# Side-chain replacements in a minibinder against a Streptomyces DUF4326 domain-containing protein

The target was a DUF4326 domain-containing protein from Streptomyces.

Target sequence: MTHTPRRIKRERTPGWRLVNATTNPLGAVIVDRSSRYGNPFTIALAQELGYEQPREAAIGAFDTWLDGNRDMWQSDEGDRRRERILSSLHLLRGRDLACTCDEDDACHADVLIRRANAPDADEWAARVRARVDRQRATAGLPPLAAATAGADNGGGQ

Starting binder sequence: MAEENIEKLREIADVEYSEIEEKFFVLPYDDKDLIVYAYKDGDKLRVKSNKDFLSKKQIKLLFKVHYYLIEFFF

Predicted structure:
Amino acid sequence: MTHTPRRIKRERTPGWRLVNATTNPLGAVIVDRSSRYGNPFTIALAQELGYEQPREAAIGAFDTWLDGNRDMWQSDEGDRRRERILSSLHLLRGRDLACTCDEDDACHADVLIRRANAPDADEWAARVRARVDRQRATAGLPPLAAATAGADNGGGQ
Amino acid sequence: MAEENIEKLREIADVEYSEIEEKFFVLPYDDKDLIVYAYKDGDKLRVKSNKDFLSKKQIKLLFKVHYYLIEFFF
Repeated sequence: MTHTPRRIKRERTPGWRLVNATTNPLGAVIVDRSSRYGNPFTIALAQELGYEQPREAAIGAFDTWLDGNRDMWQSDEGDRRRERILSSLHLLRGRDLACTCDEDDACHADVLIRRANAPDADEWAARVRARVDRQRATAGLPPLAAATAGADNGGGQ
Repeated sequence: MAEENIEKLREIADVEYSEIEEKFFVLPYDDKDLIVYAYKDGDKLRVKSNKDFLSKKQIKLLFKVHYYLIEFFF
């Protein structure tokens, strides 16, 4: 029997366990904001910036940023953060995703479900990486893989 | 025992281990905005939170998390 990946609400109540909340044979993954899969664009920031619909703005920012847009976070840190998600997106494929958002609310986990389970997920990720490197080149930066390798070698500072 | 200690912590918080992140995520029942992380960093257990500034109660929680989870890693 095929299970369709879905969101699970992570409850802050005694006795709640992720293992008991999913019926998916592949299990579930927590994608809260502390994990590599978390949305770095918070609802609180969107409120501070004056967005009329801060939740939707935060999720839209996540979707746009994950798709390779550098405008909202123009740094190696942001590029590496996105890459940690891209390189581990396959680990989400077919699994339920747990977050603390109410089921009726939009959530960045909806973006992750869509991207991880898309038939073209690998091709999309390759396009994102190319888009990021073009934007980096326009800003005078080396490709992310070269910058990451250099940073690892230069960890001594 | 590691399992017994984890269950003791579960009396006051949602406690789940992420194999992908290699971290515990600890969400206290009585503090909706706090997330506490515990993970192995070399020979040490590190316990961190999503907040820059912590109340006395929250600091006590971080010490409890360290106390109850260290046996899982070592």

All structures and changes in binding described here came from computation, not measurement.

## Candidate 1: E21->D

The replacement E21->D, in a binder loop, improved predicted binding. Both acids rested against target S35 and R36, forming a salt bridge with R36 and a hydrogen bond to its backbone. The shorter aspartate may have drawn the loop closer, since binder I20 now also touched target R36. This candidate became the parent sequence.

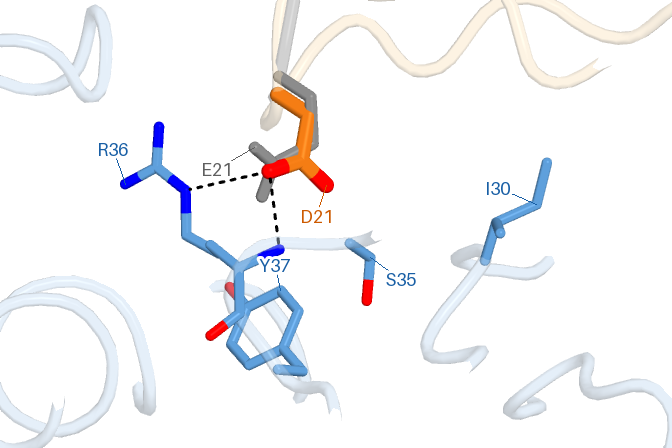
E21->D beside target I30, S35, R36 and Y37, with the old side chain gray, the new one orange and target residues blue. In every panel, a dashed line is a polar contact in that particular model; a bond that most other predictions lack is treated as absent in the text.

## Candidate 2: I20->S

With I20->S in the same loop, the binder was predicted to bind far more weakly. Isoleucine had nestled among target V29, R36, Y37 and L91, whereas the serine variant could not be placed reliably. A small polar side chain probably covered this largely hydrophobic patch poorly.

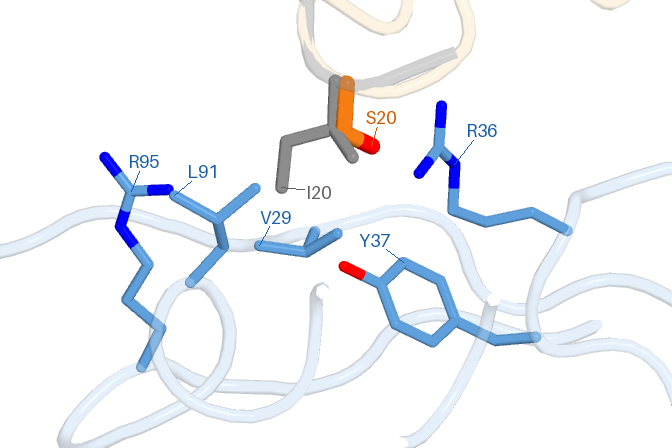
I20->S among target V29, R36, Y37 and L91.

## Candidate 3: D14->K

D14->K, on the binder's first strand, sharply reduced predicted binding. Aspartate had formed a salt bridge with target R10 and leaned on target W16. Lysine yielded no trustworthy complex, perhaps because it brought a long, positive side chain close to that arginine.

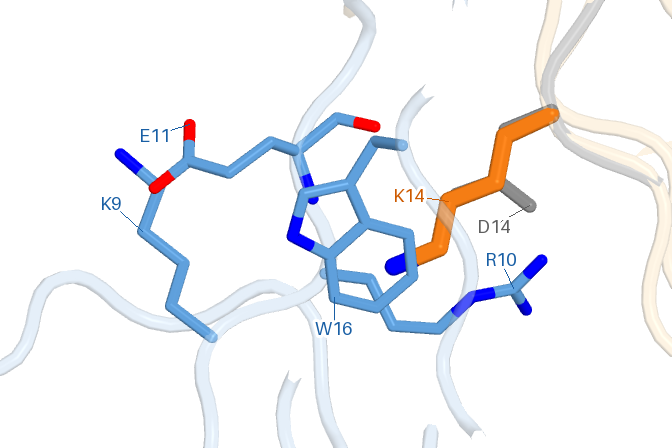
D14->K overlaid on the parent's pose, near target K9, R10, E11 and W16.

## Candidate 4: I20->E

The predicted effect of I20->E was strongly negative, and the binder's position became uncertain. Taking isoleucine's place against target V29, Y37 and L91 would probably have stripped water from glutamate's charged group, which is costly in nonpolar surroundings.

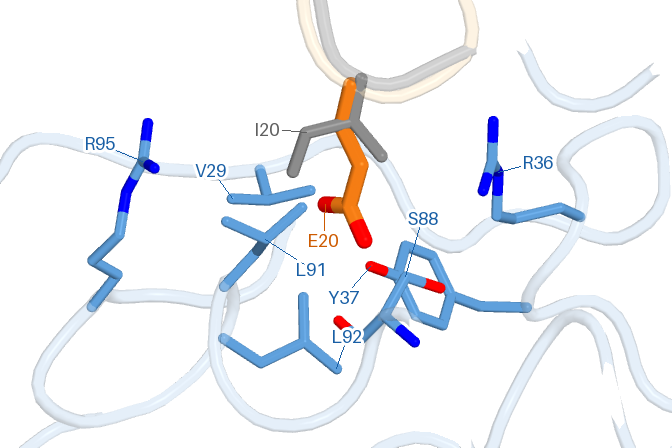
I20->E overlaid on the parent's pose, near target V29, R36, Y37 and L91.

## Candidate 5: L27->R

On the binder's second strand, L27->R greatly reduced predicted binding. Leucine had lain against target R10 and R12, and no dependable arrangement emerged for the variant. Arginine's hydrocarbon stem can accommodate a nonpolar neighbour, but another positive charge was probably repelled.

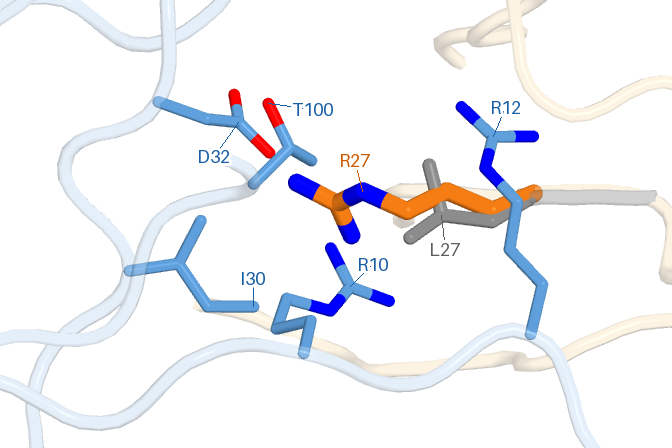
L27->R overlaid on the parent's pose, near target R10, R12, D32 and T100.

## Candidate 6: E16->Q

The candidate with E16->Q, on the first strand, was predicted to bind much more weakly. Glutamate had touched target R10, formed a salt bridge with R17 and hydrogen-bonded to the backbone of L18. Glutamine has nearly the same shape but gave no convincing complex, suggesting that the charge mattered.

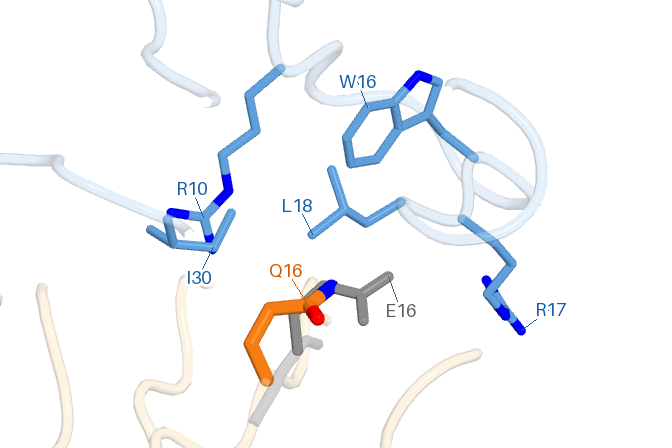
E16->Q beside target R10, R17, L18 and I30.

## Candidate 7: F25->I and D33->V

Together, F25->I on the second strand and D33->V in a loop had a large negative predicted effect. Phenylalanine had covered target I30, S34 and S35 while its backbone hydrogen-bonded to target R10. Isoleucine kept only the S34 contact, and binder D14, E16 and D21 also lost some packing.

Binder D33 had only grazed target R12, whereas valine made a backbone hydrogen bond to target R33, which binder K32 and I35 also reached. Losing the aromatic ring plausibly outweighed these gains, but neither replacement was tested alone.

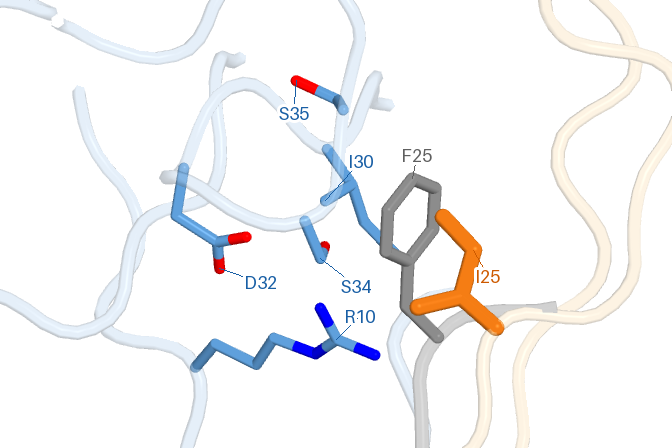
F25->I beside target R10, I30, S34 and S35.

## Candidate 8: D14->Y

Predicted binding fell steeply with D14->Y, and the model could not settle on a bound structure. The bulky ring may have fitted poorly beside target R10 and W16, where the compact aspartate had sat.

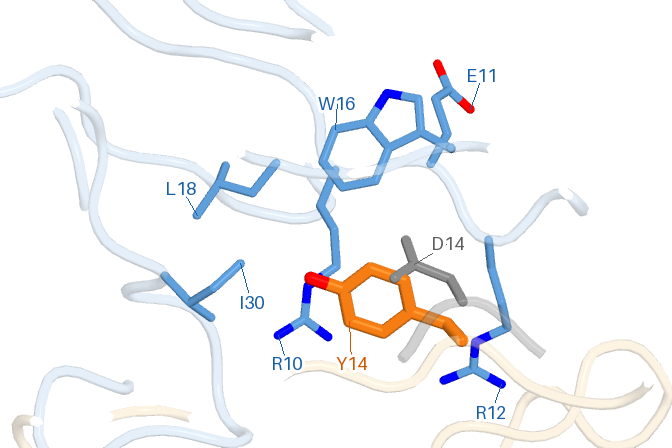
D14->Y near target R10, E11, R12 and W16.

## Candidate 9: I35->S

A binder carrying the loop replacement I35->S was predicted to bind more tightly. Isoleucine had only brushed target R12, D32, S34 and T100, and serine kept just a faint contact with R12. A small polar residue may have suited this polar edge, though the contacts offered no clear explanation. The parent sequence now carried D21 and S35.

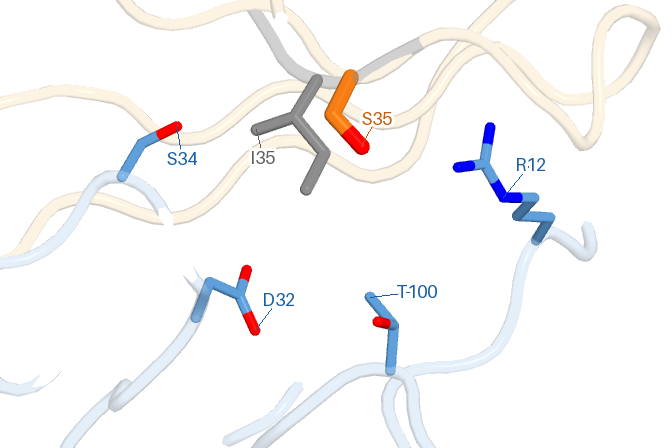
I35->S near target R12, D32, S34 and T100.

## Candidate 10: D14->Q

D14->Q had a strongly negative predicted effect. Neutral glutamine could not reproduce aspartate's salt bridge with target R10, but without a reliable structure for the variant, the cause remained uncertain.

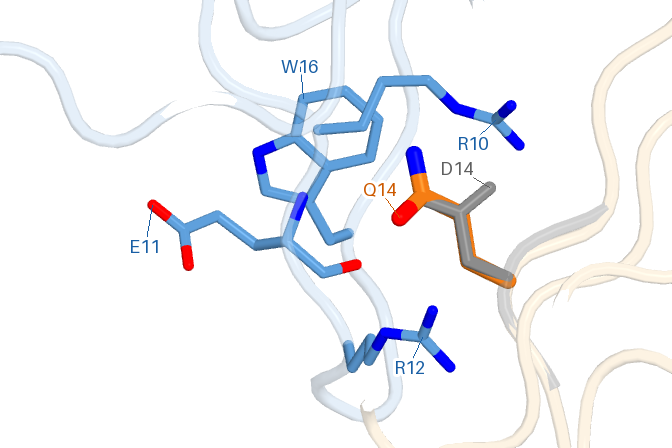
D14->Q overlaid on the parent's pose, near target R10, E11, R12 and W16.

## Candidate 11: E16->Q

Repeated on the updated parent sequence, E16->Q again greatly reduced predicted binding. This time the contacts could be read: glutamine still lay against target R10, L18 and I30, but lost both the salt bridge with R17 and the hydrogen bond to L18's backbone. Binder E7 paired with target R17 instead, apparently without compensating.

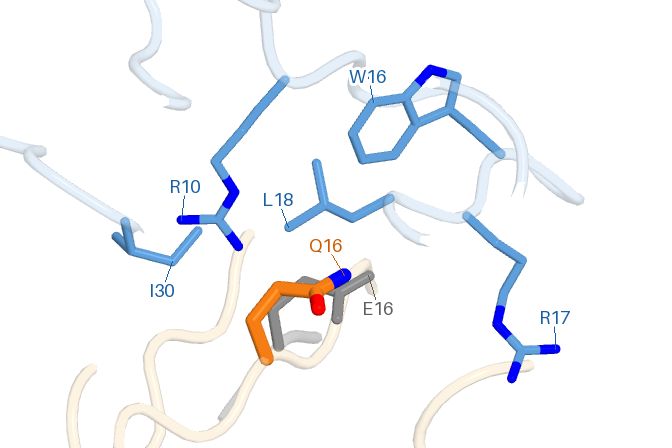
E16->Q among target R10, W16, R17, L18 and I30.

## Candidate 12: R10->N and I20->M

Combining R10->N in the binder's first helix with I20->M reduced predicted binding. Asparagine removed a positive charge from beside target R17 and hydrogen-bonded to that residue, which also gained a salt bridge with binder D14. Methionine still met target V29, Y37 and L91 and kept its backbone hydrogen bond to R36, but no longer packed against that arginine. A poorer fit there may have outweighed the new polar contacts, although the two effects could not be separated.

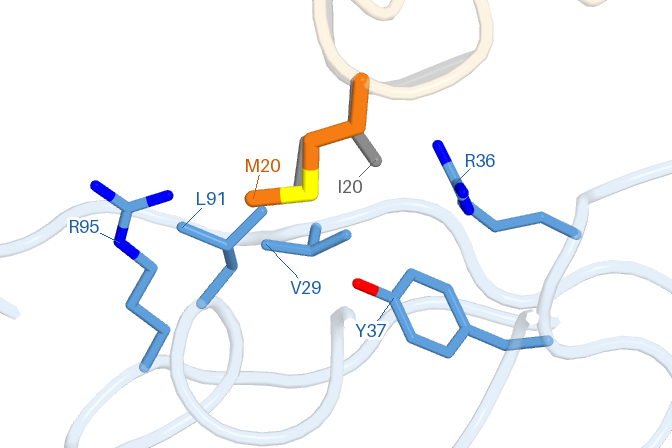
I20->M among target V29, R36, Y37 and L91.

## Candidate 13: D14->Q and F63->E

When D14->Q was paired with F63->E, in the binder's second helix, predicted binding improved. Glutamine exchanged the salt bridge with target R10 for a hydrogen bond and packing, stayed against W16 and added a hydrogen bond to the backbone of target E11. Neither residue at binder position 63 touched the target consistently.

D14->Q alone had fared very badly on the same parent sequence, so F63->E made the difference in this setting, for reasons the contacts did not reveal. Its negative charge might have complemented the arginine-rich site from a distance. Both replacements entered the parent sequence.

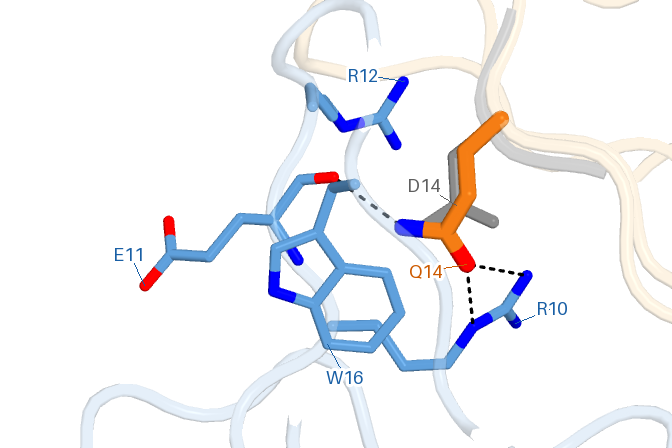
D14->Q beside target R10, E11, R12 and W16.

## Candidate 14: Q14->N

Q14->N left predicted binding essentially unchanged. Asparagine gave up packing against target R10 but kept the hydrogen bonds to R10 and E11's backbone, along with the W16 contact. Either amide seemed able to serve here, and the parent sequence retained glutamine.

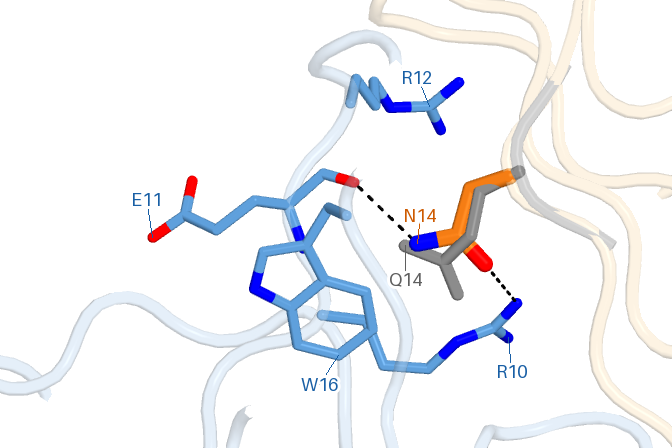
Q14->N beside target R10, E11, R12 and W16.

## Candidate 15: F25->Y

With F25->Y, the candidate was predicted to bind far more weakly. The binder shifted on the target, and the ring left target I30, S34 and S35 for L91, while the backbone hydrogen bond to target R10 disappeared. The original site may have had no room for the added hydroxyl.

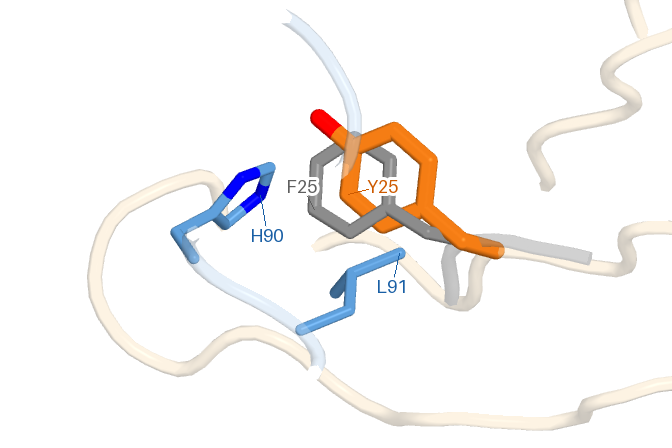
F25->Y near target H90 and L91, with the parent binder overlaid on the candidate's pose.

## Candidate 16: L27->K

L27->K caused a large drop in predicted binding. Leucine had contacted target R10, R12 and T100. Lysine lost T100 and gained a salt bridge with target D32, but placed its charge near both arginines, and binder Q14 stopped packing against target R10. As with L27->R, repulsion was the likely problem.

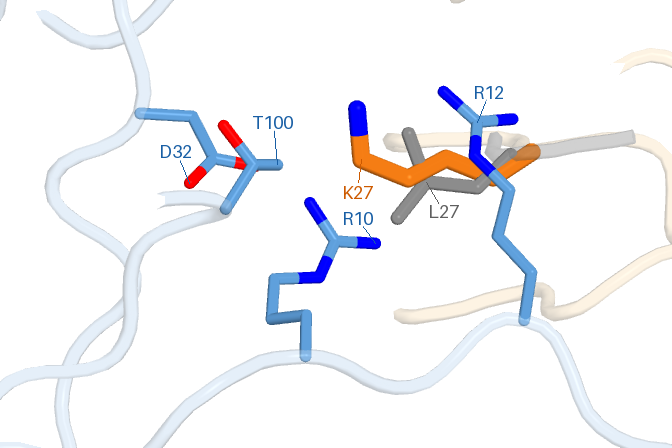
L27->K among target R10, R12, D32 and T100.

## Candidate 17: K32->D

The predicted effect of the loop replacement K32->D was about neutral. Both residues hydrogen-bonded to target R12 through their own backbone, which probably explained why reversing the charge mattered so little. The parent sequence kept lysine.

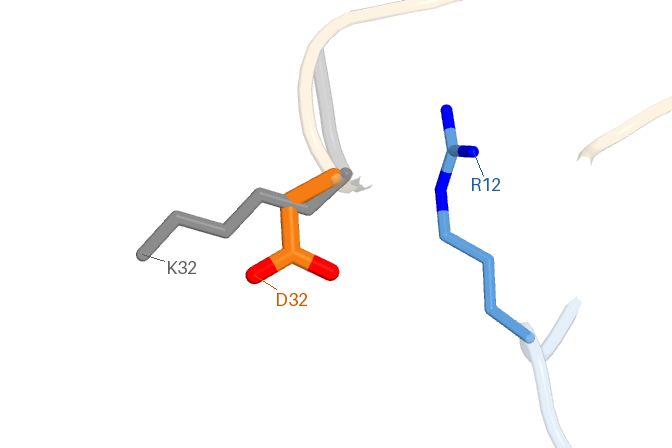
K32->D beside target R12.

## The design with D14->Q, E21->D, I35->S and F63->E

Candidate 13 was the best overall, and its four accumulated replacements gave much tighter predicted binding than the starting sequence, with a confidently modelled interface.

Final binder sequence: MAEENIEKLREIAQVEYSEIDEKFFVLPYDDKDLSVYAYKDGDKLRVKSNKDFLSKKQIKLLEKVHYYLIEFFF

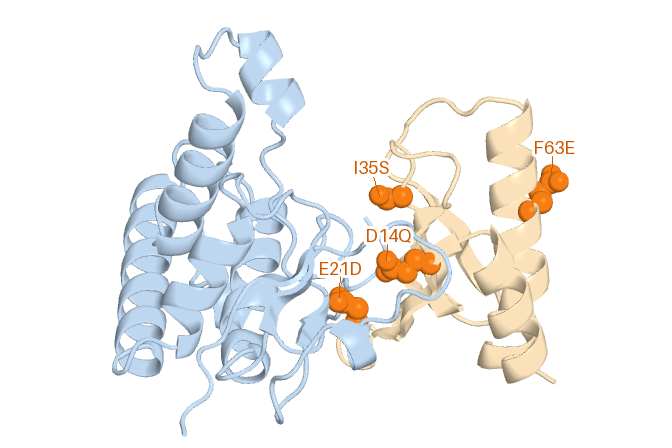
The final complex, with the target pale blue, the binder pale orange and side chains that differ from the start as orange spheres.

## What the predictions favored

The predictions favored nonpolar anchors combined with acids facing the target's arginines. The anchors were binder I20 against target V29, Y37 and L91, binder F25 over target I30, S34 and S35, and binder L27 along target R10 and R12. The acids were binder E16, paired with target R17, and binder D21, preferred over glutamate beside target R36.

Binder position 14 suited aspartate or, with E63 present, glutamine or asparagine. Serine was preferred to isoleucine at the peripheral position 35, while position 32, one of several that held target R12 through backbone hydrogen bonds, accepted either charge.

The changes to avoid, by these predictions, were positive charge at 14 or 27, a bulky ring at 14, loss of the acid at 16, and small polar or acidic residues at 20. At position 25, even adding a hydroxyl to phenylalanine was strongly disfavored.